Target, a putative integron gene cassette protein from bacteria: MPAVSVQITRYVDDHFPGFVECVIVDALGATHTFVEKVPVVSAESLSAASTYPCSGEIECEICREWQDAEGLAFSNVRIESPWGVESTSGEAEFTVSSSQLRHAGPCV
Starting binder, a nanobody: EVQLVESGGGLVQAGGSLGLSCSASGLIVSLSKMGWYRQAPGKQREFVARIYVEGVILYADTVKGRFTISRDNAKNTVYLQMNSLKPEDTAVYYCSSIDPNGEKYWGQGTLVTVSS

The two are predicted to dock like this:
Amino acid sequence: MPAVSVQITRYVDDHFPGFVECVIVDALGATHTFVEKVPVVSAESLSAASTYPCSGEIECEICREWQDAEGLAFSNVRIESPWGVESTSGEAEFTVSSSQLRHAGPCV
Amino acid sequence: EVQLVESGGGLVQAGGSLGLSCSASGLIVSLSKMGWYRQAPGKQREFVARIYVEGVILYADTVKGRFTISRDNAKNTVYLQMNSLKPEDTAVYYCSSIDPNGEKYWGQGTLVTVSS
Repeated sequence: MPAVSVQITRYVDDHFPGFVECVIVDALGATHTFVEKVPVVSAESLSAASTYPCSGEIECEICREWQDAEGLAFSNVRIESPWGVESTSGEAEFTVSSSQLRHAGPCV
Repeated sequence: EVQLVESGGGLVQAGGSLGLSCSASGLIVSLSKMGWYRQAPGKQREFVARIYVEGVILYADTVKGRFTISRDNAKNTVYLQMNSLKPEDTAVYYCSSIDPNGEKYWGQGTLVTVSS
């Protein structure tokens, strides 16, 4: 039920159910690019006519959480669970700032 | 044990065509998300083509219109037909899968060299 925030950058393919490009910036500042079905990354009905960039999220599994010596919180996440999401380089495990995560909770 | 074995790589002239195949064992292709990635020397591995379980297909922009992914579920095999090849297509091509449990598998790769 956790999800990592993404920026949806463009619409890339109109074959059902539609595909978008999105990005995650990891804890080291590296950008990871994903191309996925619209429903996997957004509750909105995105199309080529929608406004980009826009916000999205990808459900993930949190494998590990920690803080560094300065108290900054980090998480290691696997986005291949549950939807089989992987980056355009075929990577599916990342270290992100814990501030990039949405946990399923009462404030949502 | 899951194994993905690519074949069909080789040397081809620019403008030519080449067909790759990926034979799977230890998983069922029709129940898995199957794909092709490639990696040129000194570059990051990049997505080429993907076929989802329900048969939906996605291509990278750089190959769209030139490459075709397909599968033969009876042979448990995935194919990549590459037409109008360019020197920029030179890379090691990897078959990949994500099975129904979310487990990811890679083949050993097959080298494709496109000469000018």

Residues are numbered sequentially along each chain as shown. Both the structures and the binding outcomes discussed here are computed predictions; nothing has been measured at the bench.

The nanobody sits across a mixed surface of the target. Strands supply the target's Arg10, Asp13, Phe19, Val35, Glu36 and Lys37, and a nearby loop supplies Gly84, Glu86, Thr88, Ser89 and Gly90. Charges of both signs therefore lie close to a greasy patch built from Phe19 and Val35. In the starting design, the binder's Lys33 and Arg50 pair with acidic target residues, Glu54 and Asp61 pair with basic ones, and Tyr52, Val56 and Leu58 cover the greasy patch. Lys104 and Ile98, from the third loop (CDR3), meet the target around Glu86. This design is the first incumbent, and each mutant is judged against the incumbent of its moment.

What happens if lysine 33 to tryptophan is tried in the binder's first loop (CDR1), where the lysine forms salt bridges with the target's Glu36 and Glu86 and hydrogen-bonds to the backbone of Gly84? Predicted affinity stays about level, and the incumbent is kept. Trp33 gives up both salt bridges but packs on the target's Trp83 and Gly84 and hydrogen-bonds to the backbone of Trp83. Aromatic packing probably makes up for the lost charge pairing.

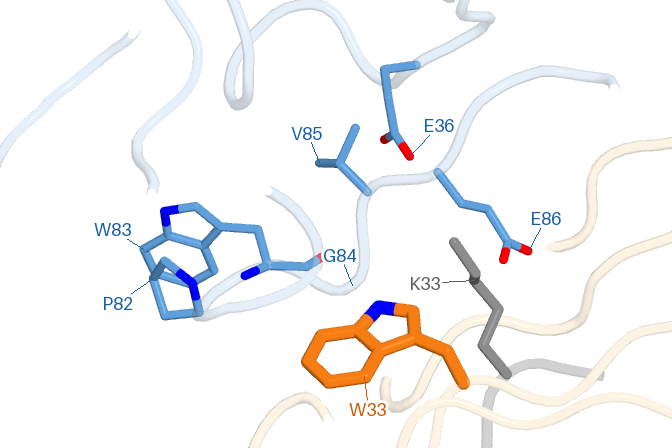
Lysine 33 to tryptophan, with the old side chain in gray, the new one in orange and the target's residues, including Glu36, Trp83, Gly84 and Glu86, in blue. Dashes in these pictures mark polar contacts in a single prediction; the description keeps to bonds found in a majority of the models.

In the second loop (CDR2), the binder's Glu54 forms a salt bridge with the target's Lys37. How does glutamate 54 to tryptophan fare? This mutant is far less likely to bind, by the model, so the incumbent stands. The prediction no longer settles on a reliable placement for the complex. A likely reason is that tryptophan carries no charge to pair with Lys37.

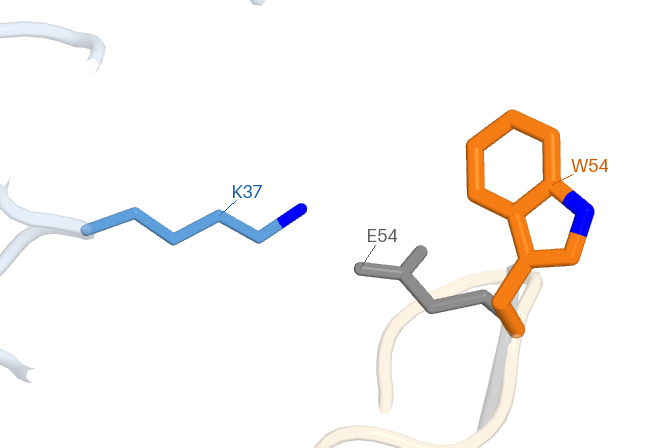
Glutamate 54 to tryptophan, laid onto the earlier design's pose, beside the target's Lys37.

The binder's Tyr52, also in CDR2, packs on the target's Phe19 and Lys37 and hydrogen-bonds to Glu36. Can a much smaller polar residue serve there, with tyrosine 52 to serine? Predicted affinity falls steeply, and the substitution is dropped. No trustworthy interface emerges for the mutant. Serine has no ring to lay against Phe19, which may be the main loss.

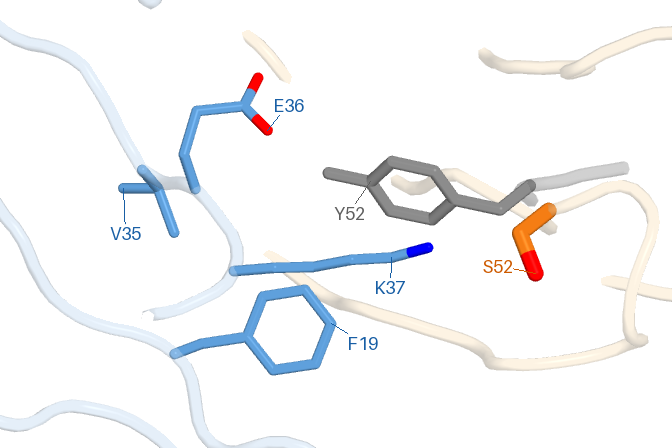
Tyrosine 52 to serine, with the target's Phe19, Val35, Glu36 and Lys37.

Return to the binder's Lys33, which bridges the target's Glu36 and Glu86. Does lysine 33 to arginine, which keeps the positive charge, change anything? By the model, the mutant is less likely to bind, and the incumbent remains. Its pose is too uncertain to read contacts from. Since the charge is unchanged, charge alone cannot explain the drop; arginine's bulkier head group may fit less well.

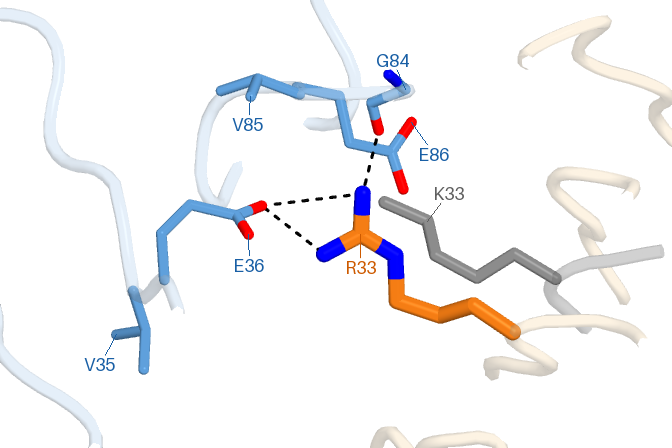
Lysine 33 to arginine, near the target's Glu36, Gly84 and Glu86.

The binder's Gly102, in CDR3, has no side chain and only brushes the target's Arg78 and Glu80. What does glycine 102 to serine do? It makes the mutant more likely to bind, by the model, and Ser102 joins the incumbent. Its side chain hydrogen-bonds to the backbone of the target's Glu80, its own backbone hydrogen-bonds to Arg78, and it packs on Glu80 and Ser81. The small polar side chain plausibly adds contact where there was little.

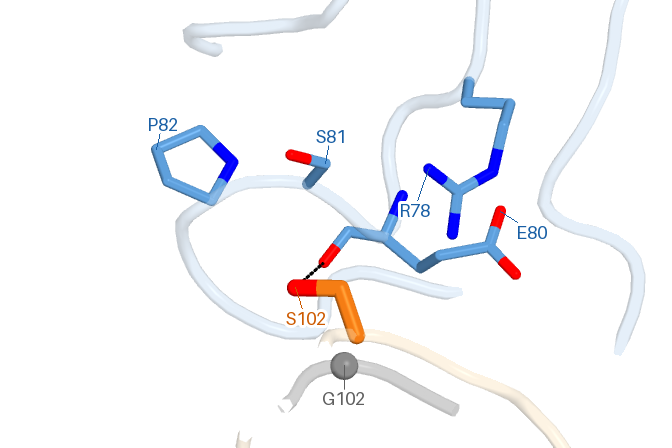
Glycine 102 to serine, with the target's Arg78, Glu80, Ser81 and Pro82.

The binder's Arg50, in CDR2, has a salt bridge with the target's Glu36 and a hydrogen bond to the backbone of Val35. Is arginine 50 to tyrosine a fair exchange? Predicted affinity rises, and Tyr50 is carried forward alongside Ser102. The new side chain packs on the target's Glu86 instead. Broad aromatic contact seems to be worth more here than the salt bridge it replaces.

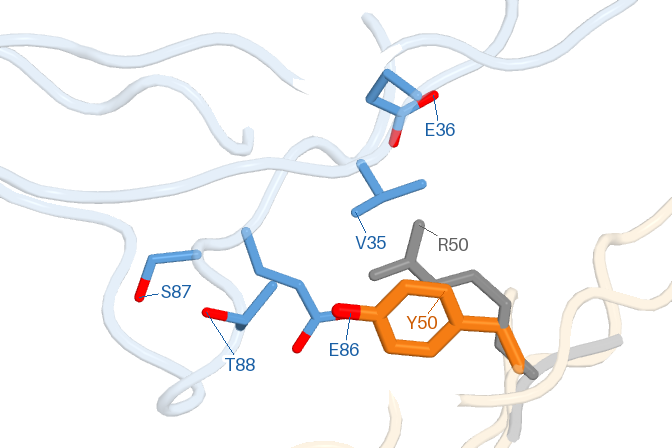
Arginine 50 to tyrosine, with the target's Val35, Glu36, Glu86, Ser87 and Thr88.

Would an amide do at the binder's position 52, where the tyrosine still covers the target's Phe19 and Lys37 and hydrogen-bonds to Glu36? With tyrosine 52 to asparagine, the mutant is far less likely to bind, by the model, and is set aside. Again the predicted complex is not dependable. Asparagine is polar but lacks the aromatic ring, as serine did.

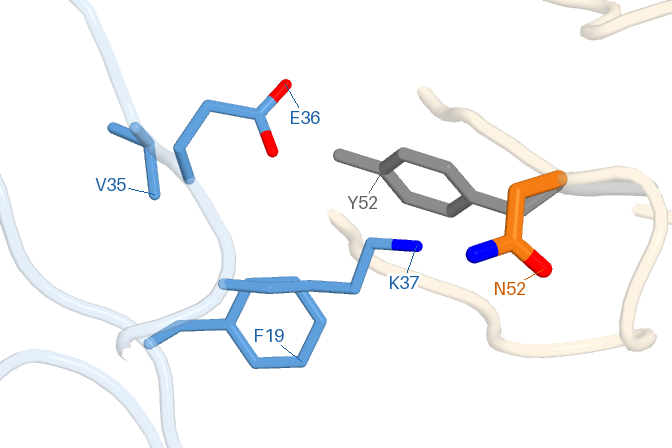
Tyrosine 52 to asparagine, laid onto the earlier design's pose, with the target's Phe19, Val35, Glu36 and Lys37.

Now that Tyr50 packs on the target's Glu86, what follows from tyrosine 50 to lysine, which puts a positive charge near acidic residues? Predicted affinity drops sharply; Tyr50 stays. Lys50 merely grazes the target's Val35, Glu36 and Glu86, and the binder's Lys33 loses its salt bridge with Glu86. A flexible charged chain apparently cannot stand in for the flat ring.

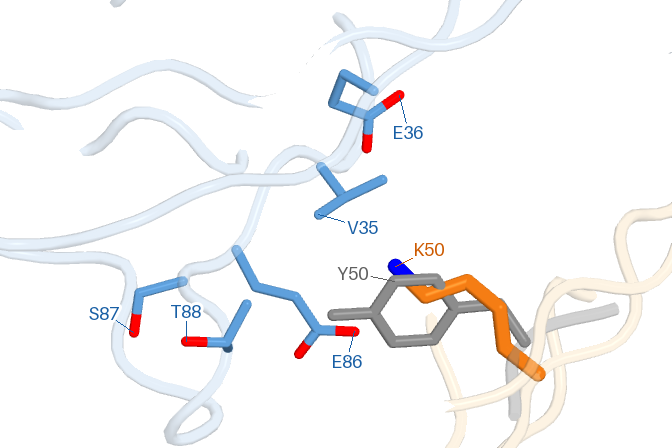
Tyrosine 50 to lysine, with the target's Val35, Glu36, Glu86, Ser87 and Thr88.

And tyrosine 50 to proline, replacing the same packing on the target's Glu86 with a compact, rigid residue? The mutant is less likely to bind, by the model, and goes no further. Pro50 makes no lasting contact with the target, and the binder's Asp61 loses its salt bridge with Arg10. The simplest reading is that proline is too small to replace the tyrosine's contact.

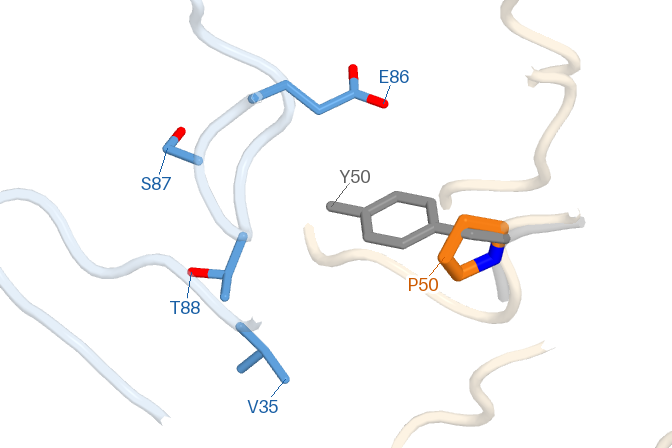
Tyrosine 50 to proline, with the target's Val35, Glu86, Ser87 and Thr88.

The binder's Ser96, in CDR3, lies at the edge of contact with the target's Glu86. What does serine 96 to glutamate bring? Predicted affinity plunges, leaving the incumbent untouched. The model cannot place this mutant with confidence. A second negative charge near Glu86 could repel it, though the extra size may matter as well.

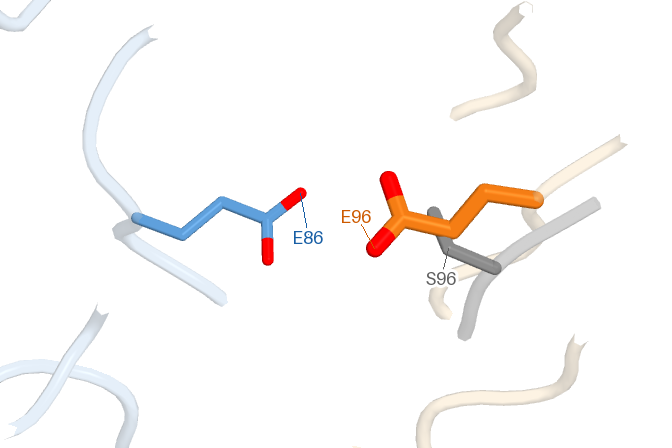
Serine 96 to glutamate, near the target's Glu86.

Does a neutral side chain behave differently at that spot, with serine 96 to asparagine again beside the target's Glu86? It does not: this mutant too is far less likely to bind, by the model, and is discarded. Its interface is likewise unresolved. Asparagine has no charge, so repulsion cannot be the whole story; both replacements are larger than serine, which hints at a tight space.

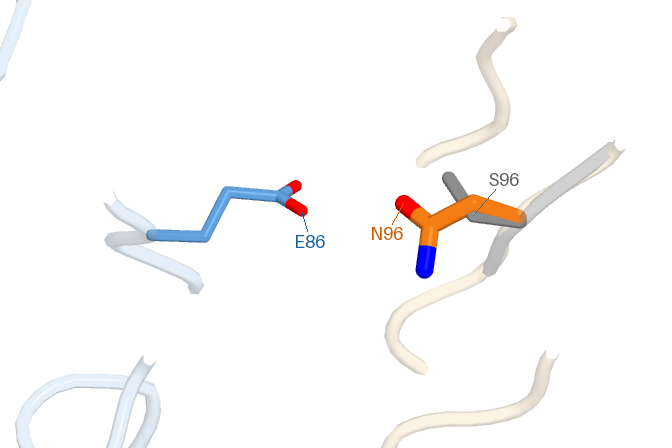
Serine 96 to asparagine, laid onto the earlier design's pose, near the target's Glu86.

The binder's Leu58, in CDR2, packs on the target's Phe19 and Val35. How does leucine 58 to arginine change matters? The mutant is much less likely to bind, by the model, and Leu58 is retained. Arg58 still packs on both residues, yet the binder's Tyr52 loses its hydrogen bond to Glu36 and Asp61 its salt bridge with Arg10. A charge placed against a greasy patch is a probable cause.

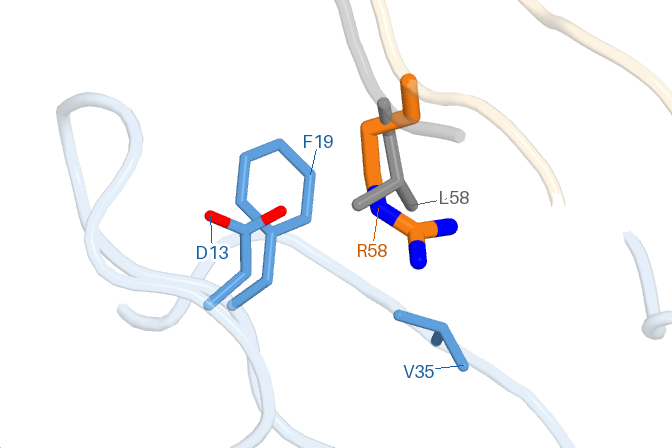
Leucine 58 to arginine, with the target's Asp13, Phe19 and Val35.

What of leucine 58 to valine, a smaller greasy residue facing the same Phe19 and Val35 of the target? Predicted affinity rises, and Val58 enters the incumbent with Ser102 and Tyr50. It packs on the same two target residues, while the binder's Tyr37 now also packs on Thr88. The shorter side chain may simply fit better, though the contacts show little direct difference.

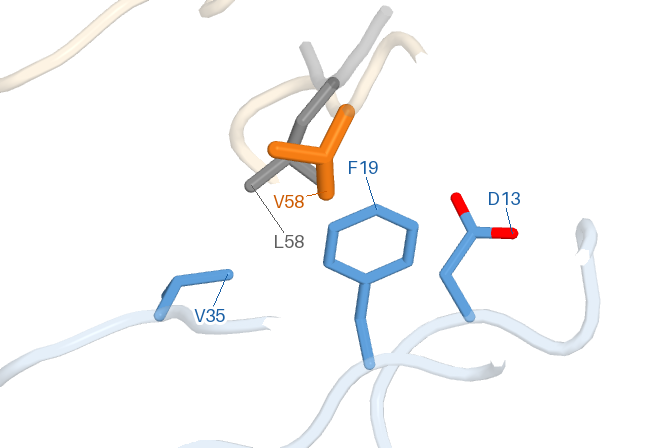
Leucine 58 to valine, with the target's Asp13, Phe19 and Val35.

In CDR3, the binder's Ile98 packs on the target's Glu80, Gly84 and Glu86. Can it be trimmed, with isoleucine 98 to alanine? By the model, the trimmed mutant is far less likely to bind, so Ile98 stays. No firm pose is found. Alanine offers much less greasy surface, which probably leaves this contact underfilled.

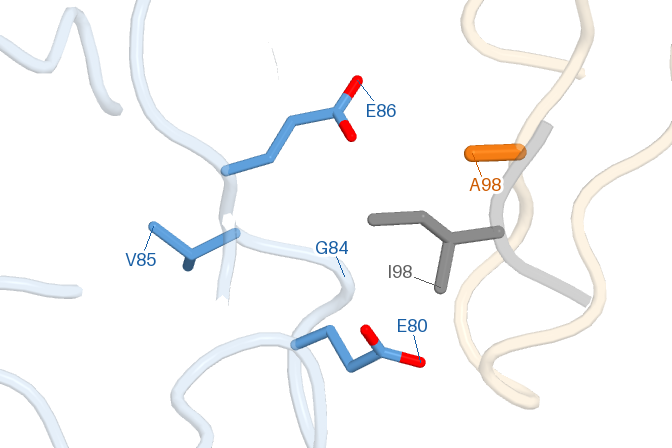
Isoleucine 98 to alanine, with the target's Glu80, Gly84, Val85 and Glu86.

The binder's Ile57, in CDR2, scarcely meets the target's Phe19. Does isoleucine 57 to threonine matter? Predicted affinity is essentially unchanged, and the incumbent keeps its isoleucine. Thr57 touches Phe19 just as lightly, and a residue with so little contact would be expected to have little influence.

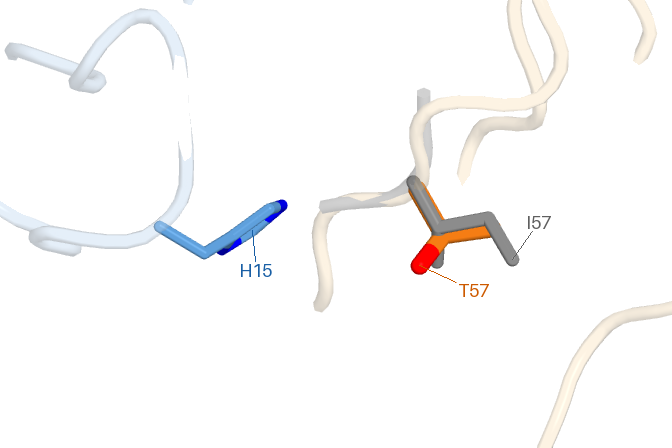
Isoleucine 57 to threonine, with the target's His15.

Could a longer amide reach further than asparagine at the binder's position 52, where the tyrosine packs on the target's Phe19, Glu36 and Lys37 and hydrogen-bonds to Glu36? For tyrosine 52 to glutamine, the answer is a large fall in predicted affinity, and the substitution is rejected. The mutant's placement is unreliable. Added length does not rescue it, in keeping with a need for the ring.

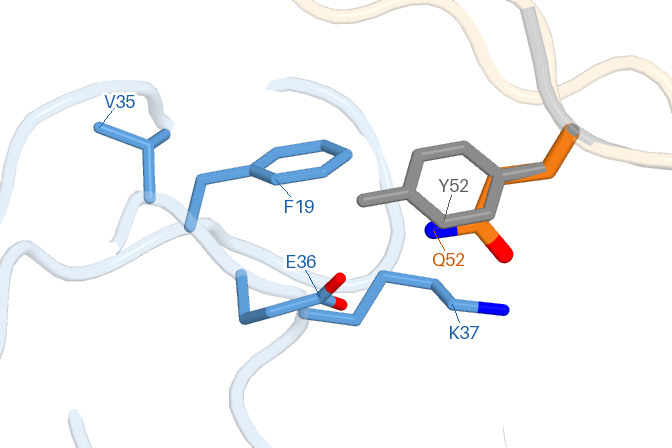
Tyrosine 52 to glutamine, laid onto the earlier design's pose, with the target's Phe19, Val35, Glu36 and Lys37.

The binder's Lys104, in CDR3, forms a salt bridge with the target's Glu86 and packs on Gly90. What becomes of lysine 104 to threonine? It is far less likely to bind, by the model, and the incumbent holds. The predicted interface loses its definition. Threonine is short and uncharged, so it cannot form that salt bridge.

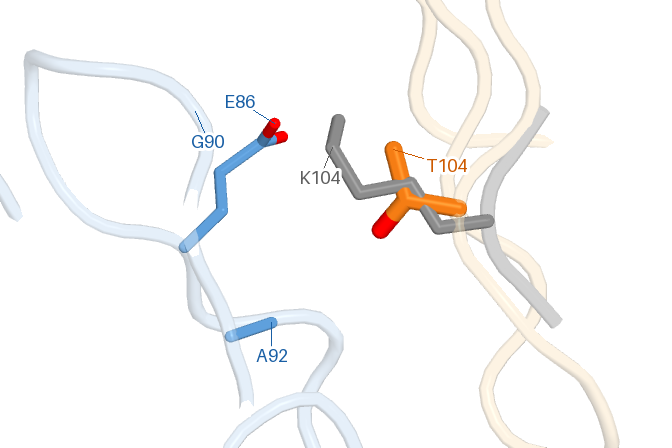
Lysine 104 to threonine, laid onto the earlier design's pose, with the target's Glu86, Gly90 and Ala92.

Then is positive charge enough at that position, with lysine 104 to arginine facing the same Glu86 and Gly90 of the target? Apparently not: predicted affinity falls just as heavily into the far-worse range, and Lys104 is kept. This mutant also lacks a convincing pose. Arginine could in principle pair with Glu86, so the contacts leave the result unexplained; its different shape is one possibility.

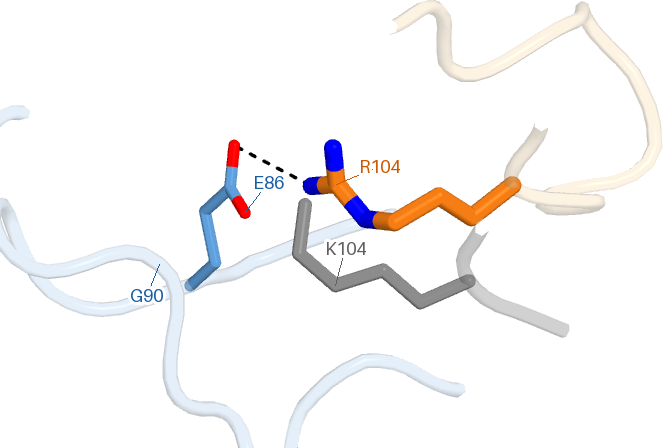
Lysine 104 to arginine, with the target's Glu86 and Gly90.

Finally, what does a negative charge do at the binder's position 52, with tyrosine 52 to aspartate in place of the ring on the target's Phe19, Glu36 and Lys37? The mutant is far less likely to bind, by the model, and is not adopted. Its pose cannot be trusted. Aspartate lacks the ring, and its charge may also be unwelcome beside Glu36.

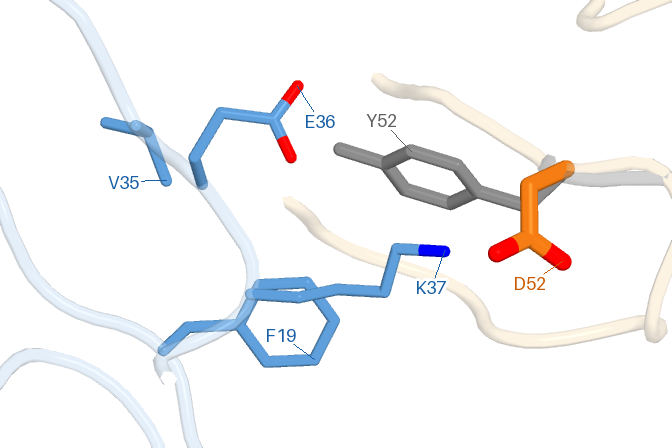
Tyrosine 52 to aspartate, laid onto the earlier design's pose, with the target's Phe19, Val35, Glu36 and Lys37.

The best design is therefore the incumbent carrying Ser102, Tyr50 and Val58, and it is far more likely to bind than the starting nanobody, by the model.
Final binder: EVQLVESGGGLVQAGGSLGLSCSASGLIVSLSKMGWYRQAPGKQREFVAYIYVEGVIVYADTVKGRFTISRDNAKNTVYLQMNSLKPEDTAVYYCSSIDPNSEKYWGQGTLVTVSS

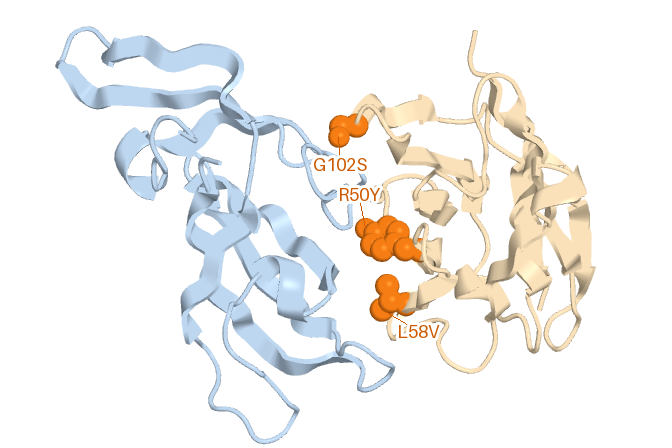
The whole final complex, with the target in pale blue, the binder in pale orange and the side chains that differ from the start as orange spheres.

What, then, does this target want from a binder? The predictions favor an aromatic residue at position 52, against the target's Phe19 and Lys37: all four polar replacements fare far worse. They favor tyrosine at 50, near Glu86, over arginine, lysine or proline. At 58, facing Phe19 and Val35, they favor a compact greasy side chain, valine over leucine, and disfavor arginine. At 98, a bulky greasy residue is preferred to alanine.

Charge matters, but it is not interchangeable. Lysine at 104, opposite Glu86, outperforms both threonine and arginine. At 33, lysine and tryptophan come out about equal while arginine does worse. Glutamate at 54, opposite Lys37, is favored over tryptophan, the only alternative tried. Small residues suit two places in CDR3: serine at 102, where it gains contacts with Glu80 and Ser81, and serine at 96, where both larger polar residues fail. Position 57 looks tolerant, on the evidence of one substitution. The predictions advise against stripping the ring from 52, putting charge at 58, or assuming that arginine can replace a well-placed lysine.